Biochemist: The target is a nucleotidyltransferase substrate binding subunit from Desulfobacterales: MEIDRQRIETYLDEIANEAMIIRSALEKSNEDIAKSPLVLRGLKYSIVLISEAIANVLQHILAKKNHVSISGYTQCFTKAKDHNIISEKLFDQLKPFSSFRNMLVHQYWRIDDKIFLANLREGIDDFQLFIKEILEIVLAND

The starting nanobody, numbered sequentially along its chain, is: DVQLVESGGGLVQPGGSLRLSCAASESISSYLLLAWYRQGPGEQRELVAVIENTGKALYADSVKGRFTISRDNAKNMVYLLMSNLRPEDTAVYYCNRIYQEPWGQGTQVTVSS

In silico complex, binder last:
Amino acid sequence: MEIDRQRIETYLDEIANEAMIIRSALEKSNEDIAKSPLVLRGLKYSIVLISEAIANVLQHILAKKNHVSISGYTQCFTKAKDHNIISEKLFDQLKPFSSFRNMLVHQYWRIDDKIFLANLREGIDDFQLFIKEILEIVLAND
Amino acid sequence: DVQLVESGGGLVQPGGSLRLSCAASESISSYLLLAWYRQGPGEQRELVAVIENTGKALYADSVKGRFTISRDNAKNMVYLLMSNLRPEDTAVYYCNRIYQEPWGQGTQVTVSS
């Protein structure tokens, strides 16, 4: 097995940076955020960036370590859990995010902003847990 | 962009200790992760240790129990305390975010009798 550690690390840095941008924005109330359409759009875009980076990390590890090819965001998480790349705890915490991300990408205009912000506040720490679990793989000997 | 300057390297005997320092040109408090990397002769640069903004640290298996990473956000400093050094720890050590260009000049650590 030969994973490209530098590629994974680049995606983890992107996730970390976007998560900090989101945390800064969430210092405002949901009412204040809702009054600022550019901030709200920015938060939605940050989530798309994070979700793509997560998928790229998981696809890379699955392909190189488990010889598994995947073709969908939700399948990424399920396969990663099944192959012990991420813990069941993290899988369960990111499961609502997976459905939510699919809606953002395919049905952007149908997103309820109250639900979006609530999910974002509830799940923001899950991205840091993801980074930690993947770093444990990067730092381990094979 | 934050500039990170490494220092504290040198020549040390096997079993010895060194403390590396990394001075940031701007505040590091907004960075979730900071890291030390190393690059040995003819090798790829590799991640050695990572520290979260909470202070929690992760280490490569090759250095666990011997190296300690720390950060001082108030002083904009990252440190790597290396103990029980071995010849295979010989490398140029770099401080950075997780794999972010550009890299600094690094600081040379040489473990030899």

Structural biologist: The structures here are computed, so every effect on binding is a prediction, not a measurement.

Biochemist: Take L32Q, in the binder's CDR1. The leucine rests against target A16, M20 and Q128. Is predicted binding tighter, looser or the same?

Structural biologist: Much looser, with no reliable pose. A16 and M20 offer a nonpolar surface, which probably compensates a polar amide poorly for the water it sheds.

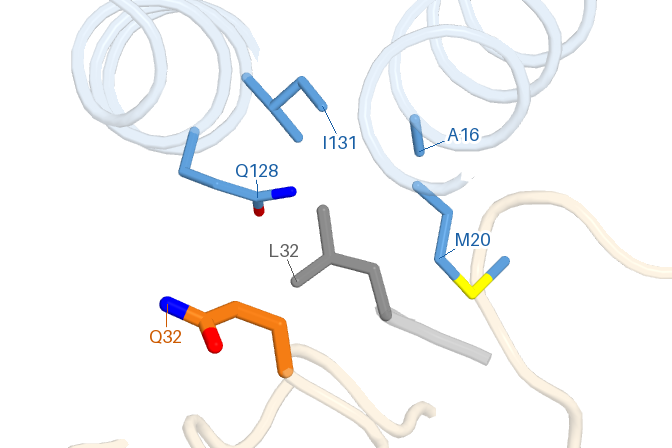
L32Q in gray (old side chain) and orange (new), with target A16, M20, Q128 and I131 in blue. Dashes in these pictures mark polar contacts in a single prediction; the description keeps to bonds found in a majority of the models.

Biochemist: Next is E52Q+Y59I+R97Y+I98Y. In CDR2, E52 hydrogen-bonds to target Q128 and Y59 grazes L139. In CDR3, R97 forms a salt bridge with target D13, and I98 packs against E9 and D13. Does this outperform the current lead, still the starting design?

Structural biologist: No, it is predicted to fall far short, and its placement is uncertain. Tyrosine cannot supply arginine's salt bridge, but any of these replacements could be responsible.

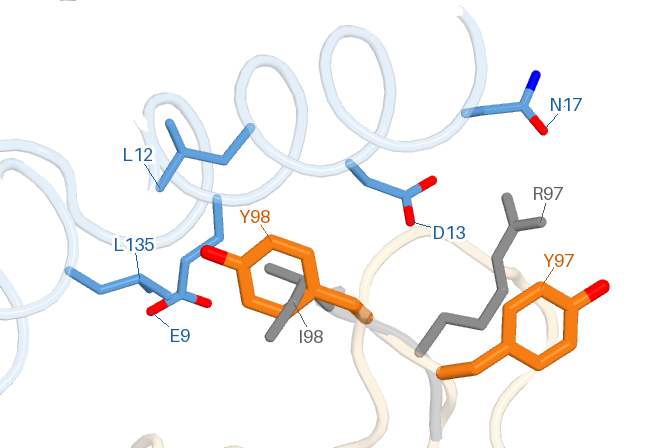
I98Y and R97Y laid onto the earlier pose, near target E9, L12, D13 and N17.

Biochemist: How does L32F+L58E compare? It changes the leucine beside target A16 and M20, and a CDR2 leucine lying against target K132 and L135.

Structural biologist: It is expected to bind far more weakly, with no convincing pose. The rigid ring may fit poorly, or the glutamate's charge may be unwelcome beside target L135.

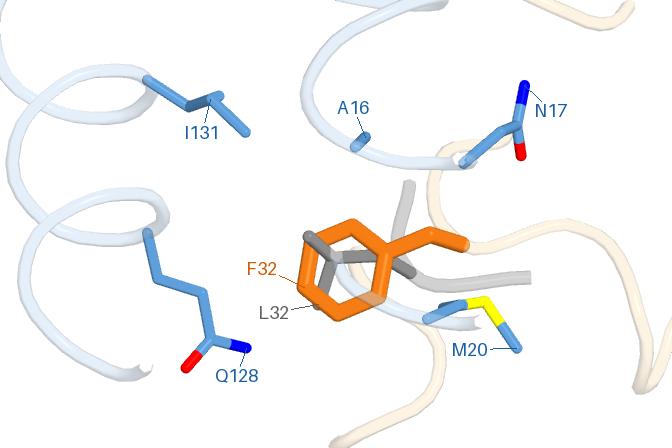
L32F with target A16, M20, Q128 and I131.

Biochemist: In CDR3, Y99 hydrogen-bonds to target Q6 and leans on Q6 and E9. What is the verdict on Y99D?

Structural biologist: Looser, by prediction. Aspartate still touches Q6 but loses the hydrogen bond and brings negative charge close to E9. Repulsion probably contributes, and a new hydrogen bond from binder Q100 to target D13 does not make up the loss.

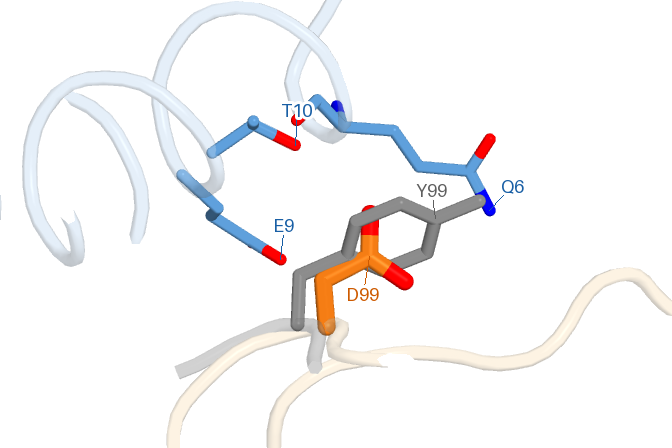
Y99D with target Q6, E9 and T10.

Biochemist: L32I+E52D branches the side chain facing target A16, M20 and Q128, and shortens the one bonded to Q128. Does it beat the current lead?

Structural biologist: No, it underperforms in the model, and the pose shifts. I32 now meets target D125 and Q128, while D52 forms a salt bridge with K132. New packing appears, but binder Y37 loses its hydrogen bond to target E9, and binder V50 leaves target L135. The rearrangement seems to cost more than it gains.

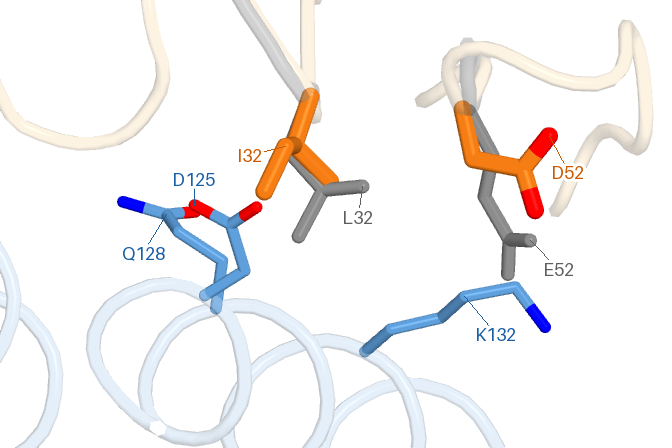
L32I+E52D with the old binder laid onto the new pose, near target D125, Q128 and K132.

Biochemist: Describe L58Q, at the leucine that packs against target K132 and L135.

Structural biologist: It is predicted to bind more tightly and becomes the current lead. Glutamine keeps that packing and adds a hydrogen bond to the K132 backbone, although binder D61 slips off target A140. The gain probably comes from a side chain that can both pack and bond.

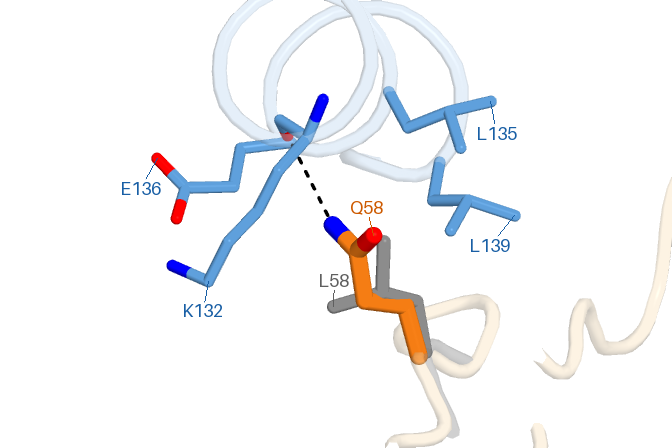
L58Q with target K132, L135, E136 and L139.

Biochemist: Now L33P+R97K+I98L+Y99L. In CDR1, L33 contacts target A16 and I131. In CDR3, R97 pairs with target D13, I98 touches E9, and Y99 bonds to Q6. Tighter, looser or unchanged?

Structural biologist: Far looser in the prediction, with no dependable pose. Proline could distort the backbone, lysine offers less hydrogen bonding than arginine, and L99 lacks tyrosine's hydroxyl. Their effects cannot be separated.

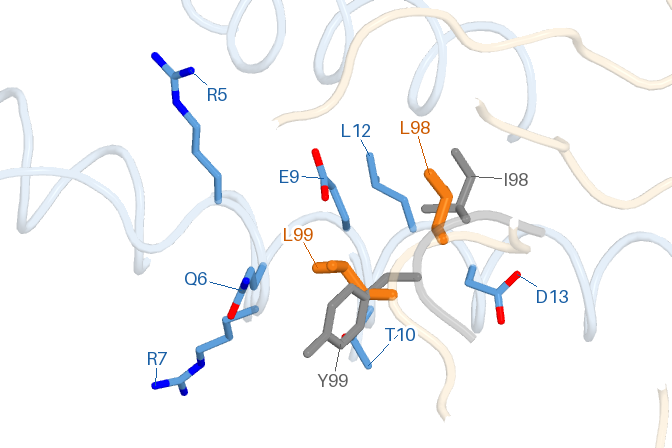
Y99L and I98L with target Q6, E9, T10, L12 and D13.

Biochemist: N53, in CDR2, only brushes target M20 and Q128. Does N53D outperform the current lead?

Structural biologist: No, its predicted binding is much weaker. Yet D53 hydrogen-bonds to Q128, binder E52 regains its bond there, and binder D61 returns to target A140. These contacts do not explain the loss.

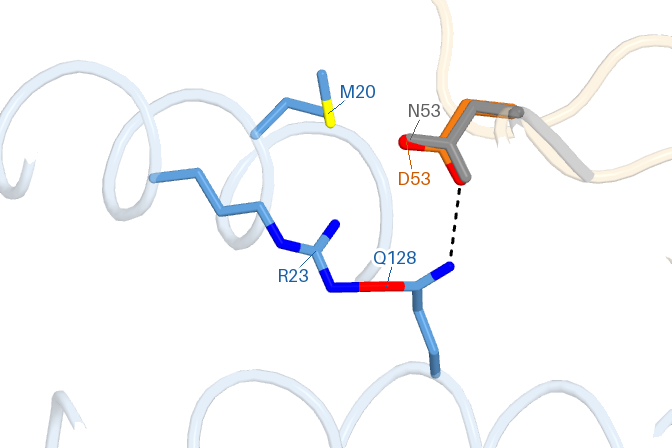
N53D with target M20, R23 and Q128.

Biochemist: How does V50A+Y59N bind? In CDR2, V50 sits against target L135, while Y59 skims L139.

Structural biologist: More weakly, according to the model. Alanine hardly reaches L135, and N59 stays marginal. Binder E52 and D61 again recover their contacts. Lost hydrophobic packing is a plausible cause, though neither replacement appears alone.

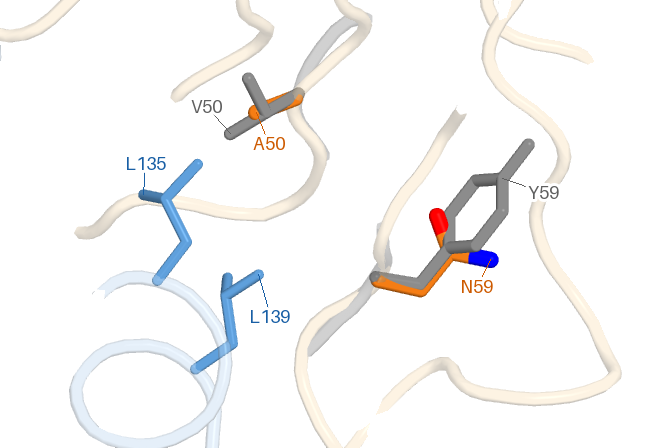
V50A+Y59N with target L135 and L139.

Biochemist: Consider S30G+N53I+Q58E+R97N. S30, in CDR1, and N53 lie at the edge of target M20. Q58 bonds to the target K132 backbone, and R97 pairs with D13. Your verdict?

Structural biologist: Much looser predicted binding, and no pose to trust. Glutamate cannot donate a hydrogen bond to a backbone carbonyl as glutamine can, and asparagine cannot form a salt bridge. Either might matter, as might the other replacements.

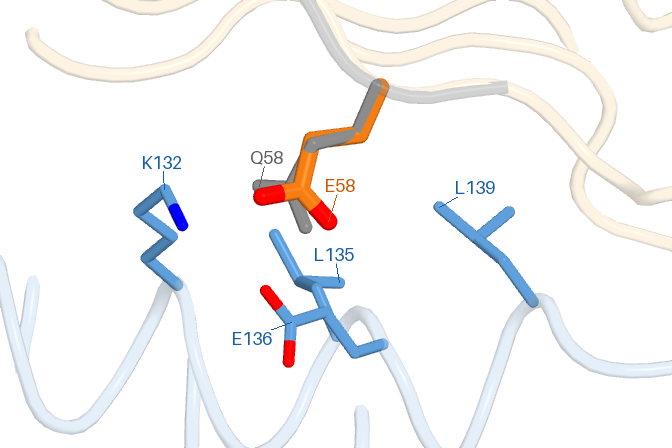
Q58E laid onto the earlier pose, near target K132, L135, E136 and L139.

Biochemist: V50L+Q58K+Y59A+Y99L changes the residues meeting target L135, K132, L139 and Q6, respectively. Does it surpass the current lead?

Structural biologist: No, it is predicted to do far worse, without a settled pose. K58 might repel target K132, L50 might crowd L135, and L99 cannot keep the side-chain bond to Q6. No single cause stands out.

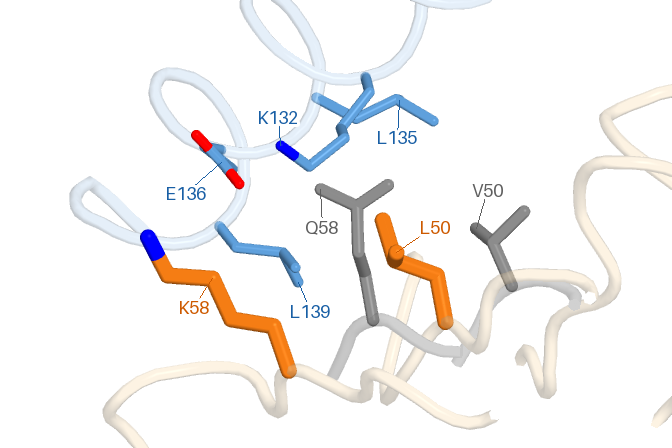
Q58K and V50L with target K132, L135, E136 and L139.

Biochemist: Describe I98R, which puts a positive charge where isoleucine packs against target E9.

Structural biologist: It is expected to bind much more weakly, and the model cannot place it reliably. Despite the nearby acids, this site also borders target L12 and may be too tight or nonpolar for a long, charged side chain.

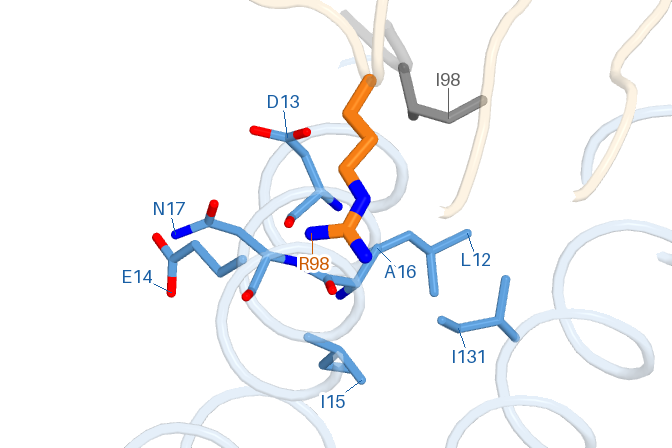
I98R laid onto the earlier pose, near target L12, D13, A16 and I131.

Biochemist: What about S29G+Y99E? S29, in CDR1, grazes target M20, and Y99 bonds to Q6 and packs on E9. Tighter, looser or the same?

Structural biologist: Looser, as modelled. G29 remains peripheral. E99 keeps the packing on Q6 and E9 but loses the hydrogen bond and sets one acid beside another. That echoes Y99D and suggests repulsion, though the glycine may contribute.

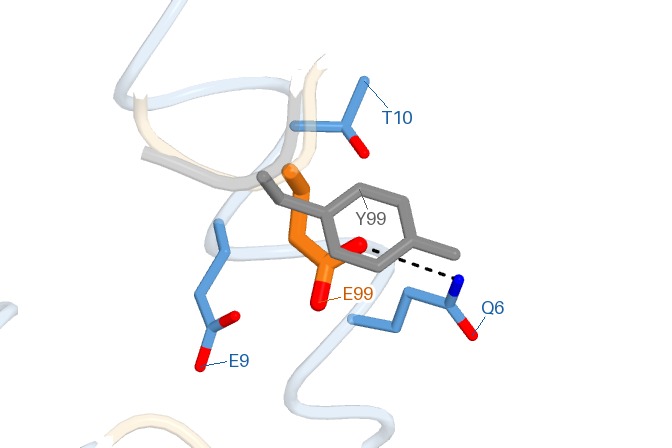
Y99E with target Q6, E9 and T10.

Biochemist: Y59F+I98L removes a hydroxyl from the ring skimming target L139 and moves the branch of the side chain on E9. Does it outperform the current lead?

Structural biologist: Yes, by prediction, and both replacements carry forward. F59 stays marginal, while L98 packs against target E9, L12 and D13 and bonds to D13 through its backbone. Binder R97 and Q100 also gain contacts with D13. Leucine's shape may seat the loop better, although it is not isolated here and did not rescue the earlier variant containing it.

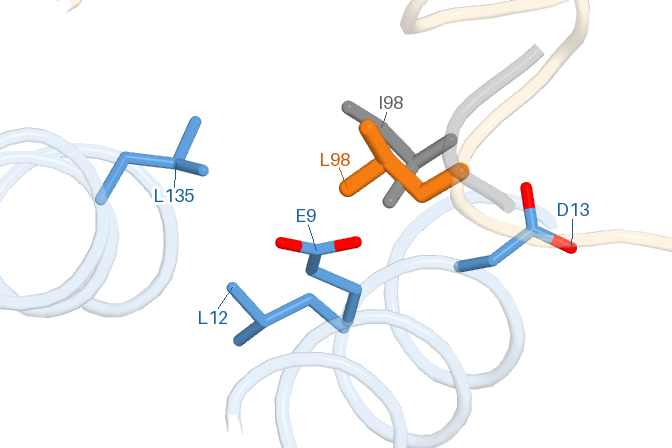
I98L with target E9, L12, D13 and L135.

Biochemist: How does L32M+E52D+Y99N+Q100R compare? L32 rests on target A16, M20 and Q128, and E52 now just grazes Q128 and K132. Y99 bonds to target Q6, and Q100, also in CDR3, to D13.

Structural biologist: It is predicted to bind more tightly and becomes the current lead. M32 keeps leucine's contacts, while D52 and binder N53 both hydrogen-bond to Q128. N99 bonds to target T10 and the Q6 backbone, and R100 forms a salt bridge with D13. Better polar pairing probably helps, but the credit is shared, and E52D also appeared in a variant predicted to be weaker.

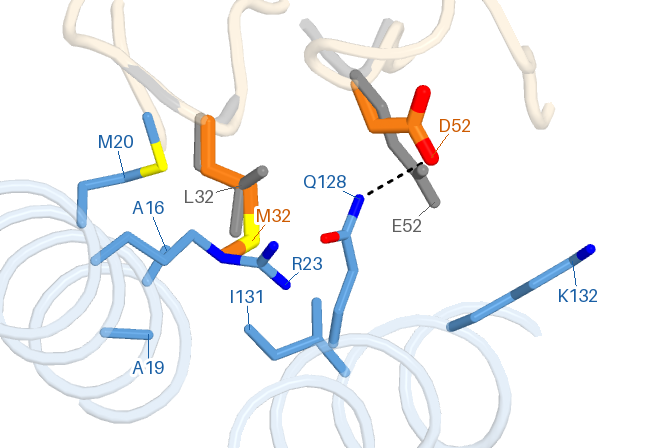
L32M and E52D with target A16, M20, Q128 and K132.

Biochemist: In S29T+T54S, S29 brushes target M20, and T54, in CDR2, brushes Q128. What is the verdict?

Structural biologist: About the same predicted binding, so the current lead stays. T29 still only skims M20, and S54 has no lasting target contact. Both are probably too peripheral for such mild replacements to matter.

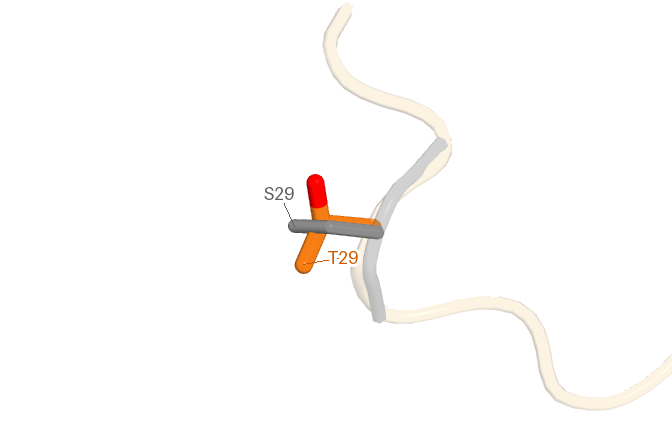
Close-up of S29T, with no target residue near enough to be drawn.

Biochemist: Which design is best overall?

Structural biologist: The one carrying L32M+E52D+L58Q+Y59F+I98L+Y99N+Q100R, which has a confidently modelled interface and far better predicted binding than the start: DVQLVESGGGLVQPGGSLRLSCAASESISSYMLLAWYRQGPGEQRELVAVIDNTGKAQFADSVKGRFTISRDNAKNMVYLLMSNLRPEDTAVYYCNRLNREPWGQGTQVTVSS

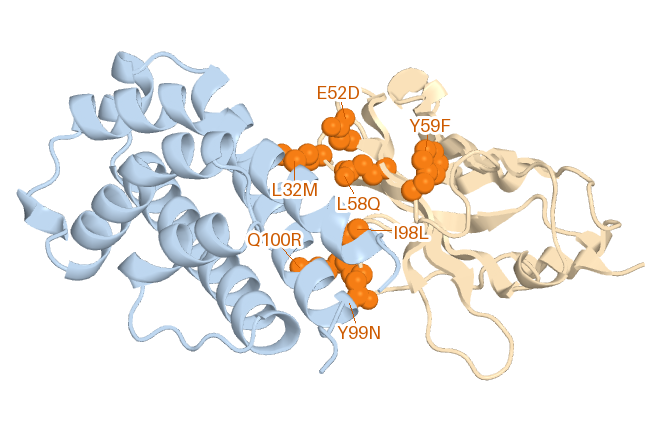
The final complex, with the target pale blue, the binder pale orange and side chains that differ from the start as orange spheres.

Biochemist: So what does this target want from a binder?

Structural biologist: The predictions favor distinct chemistry along its helices. Around target E9 and D13, they favor binder arginines at 97 and 100, leucine at 98 reaching L12, and a neutral hydrogen-bonding residue at 99 for Q6 and T10.

Nonpolar target A16, M20, I131 and L135 suit methionine or leucine at binder 32, leucine at 33 and valine at 50. Binder D52 and N53 bond to target Q128, and glutamine at 58 combines packing with a bond to the K132 backbone.

The binder's framework takes part too: Y37 bonds to target E9, R45 to Q6, and D61 to the L139 and N141 backbone, while L47 packs against E9 and L139.

The clearest binder replacements to avoid are glutamine at 32, aspartate at 53, arginine at 98 and acids at 99. Charges at 58 and losing R97 also look unfavorable, though they appear only in combinations. An added hydrogen bond or salt bridge does not by itself ensure tighter predicted binding.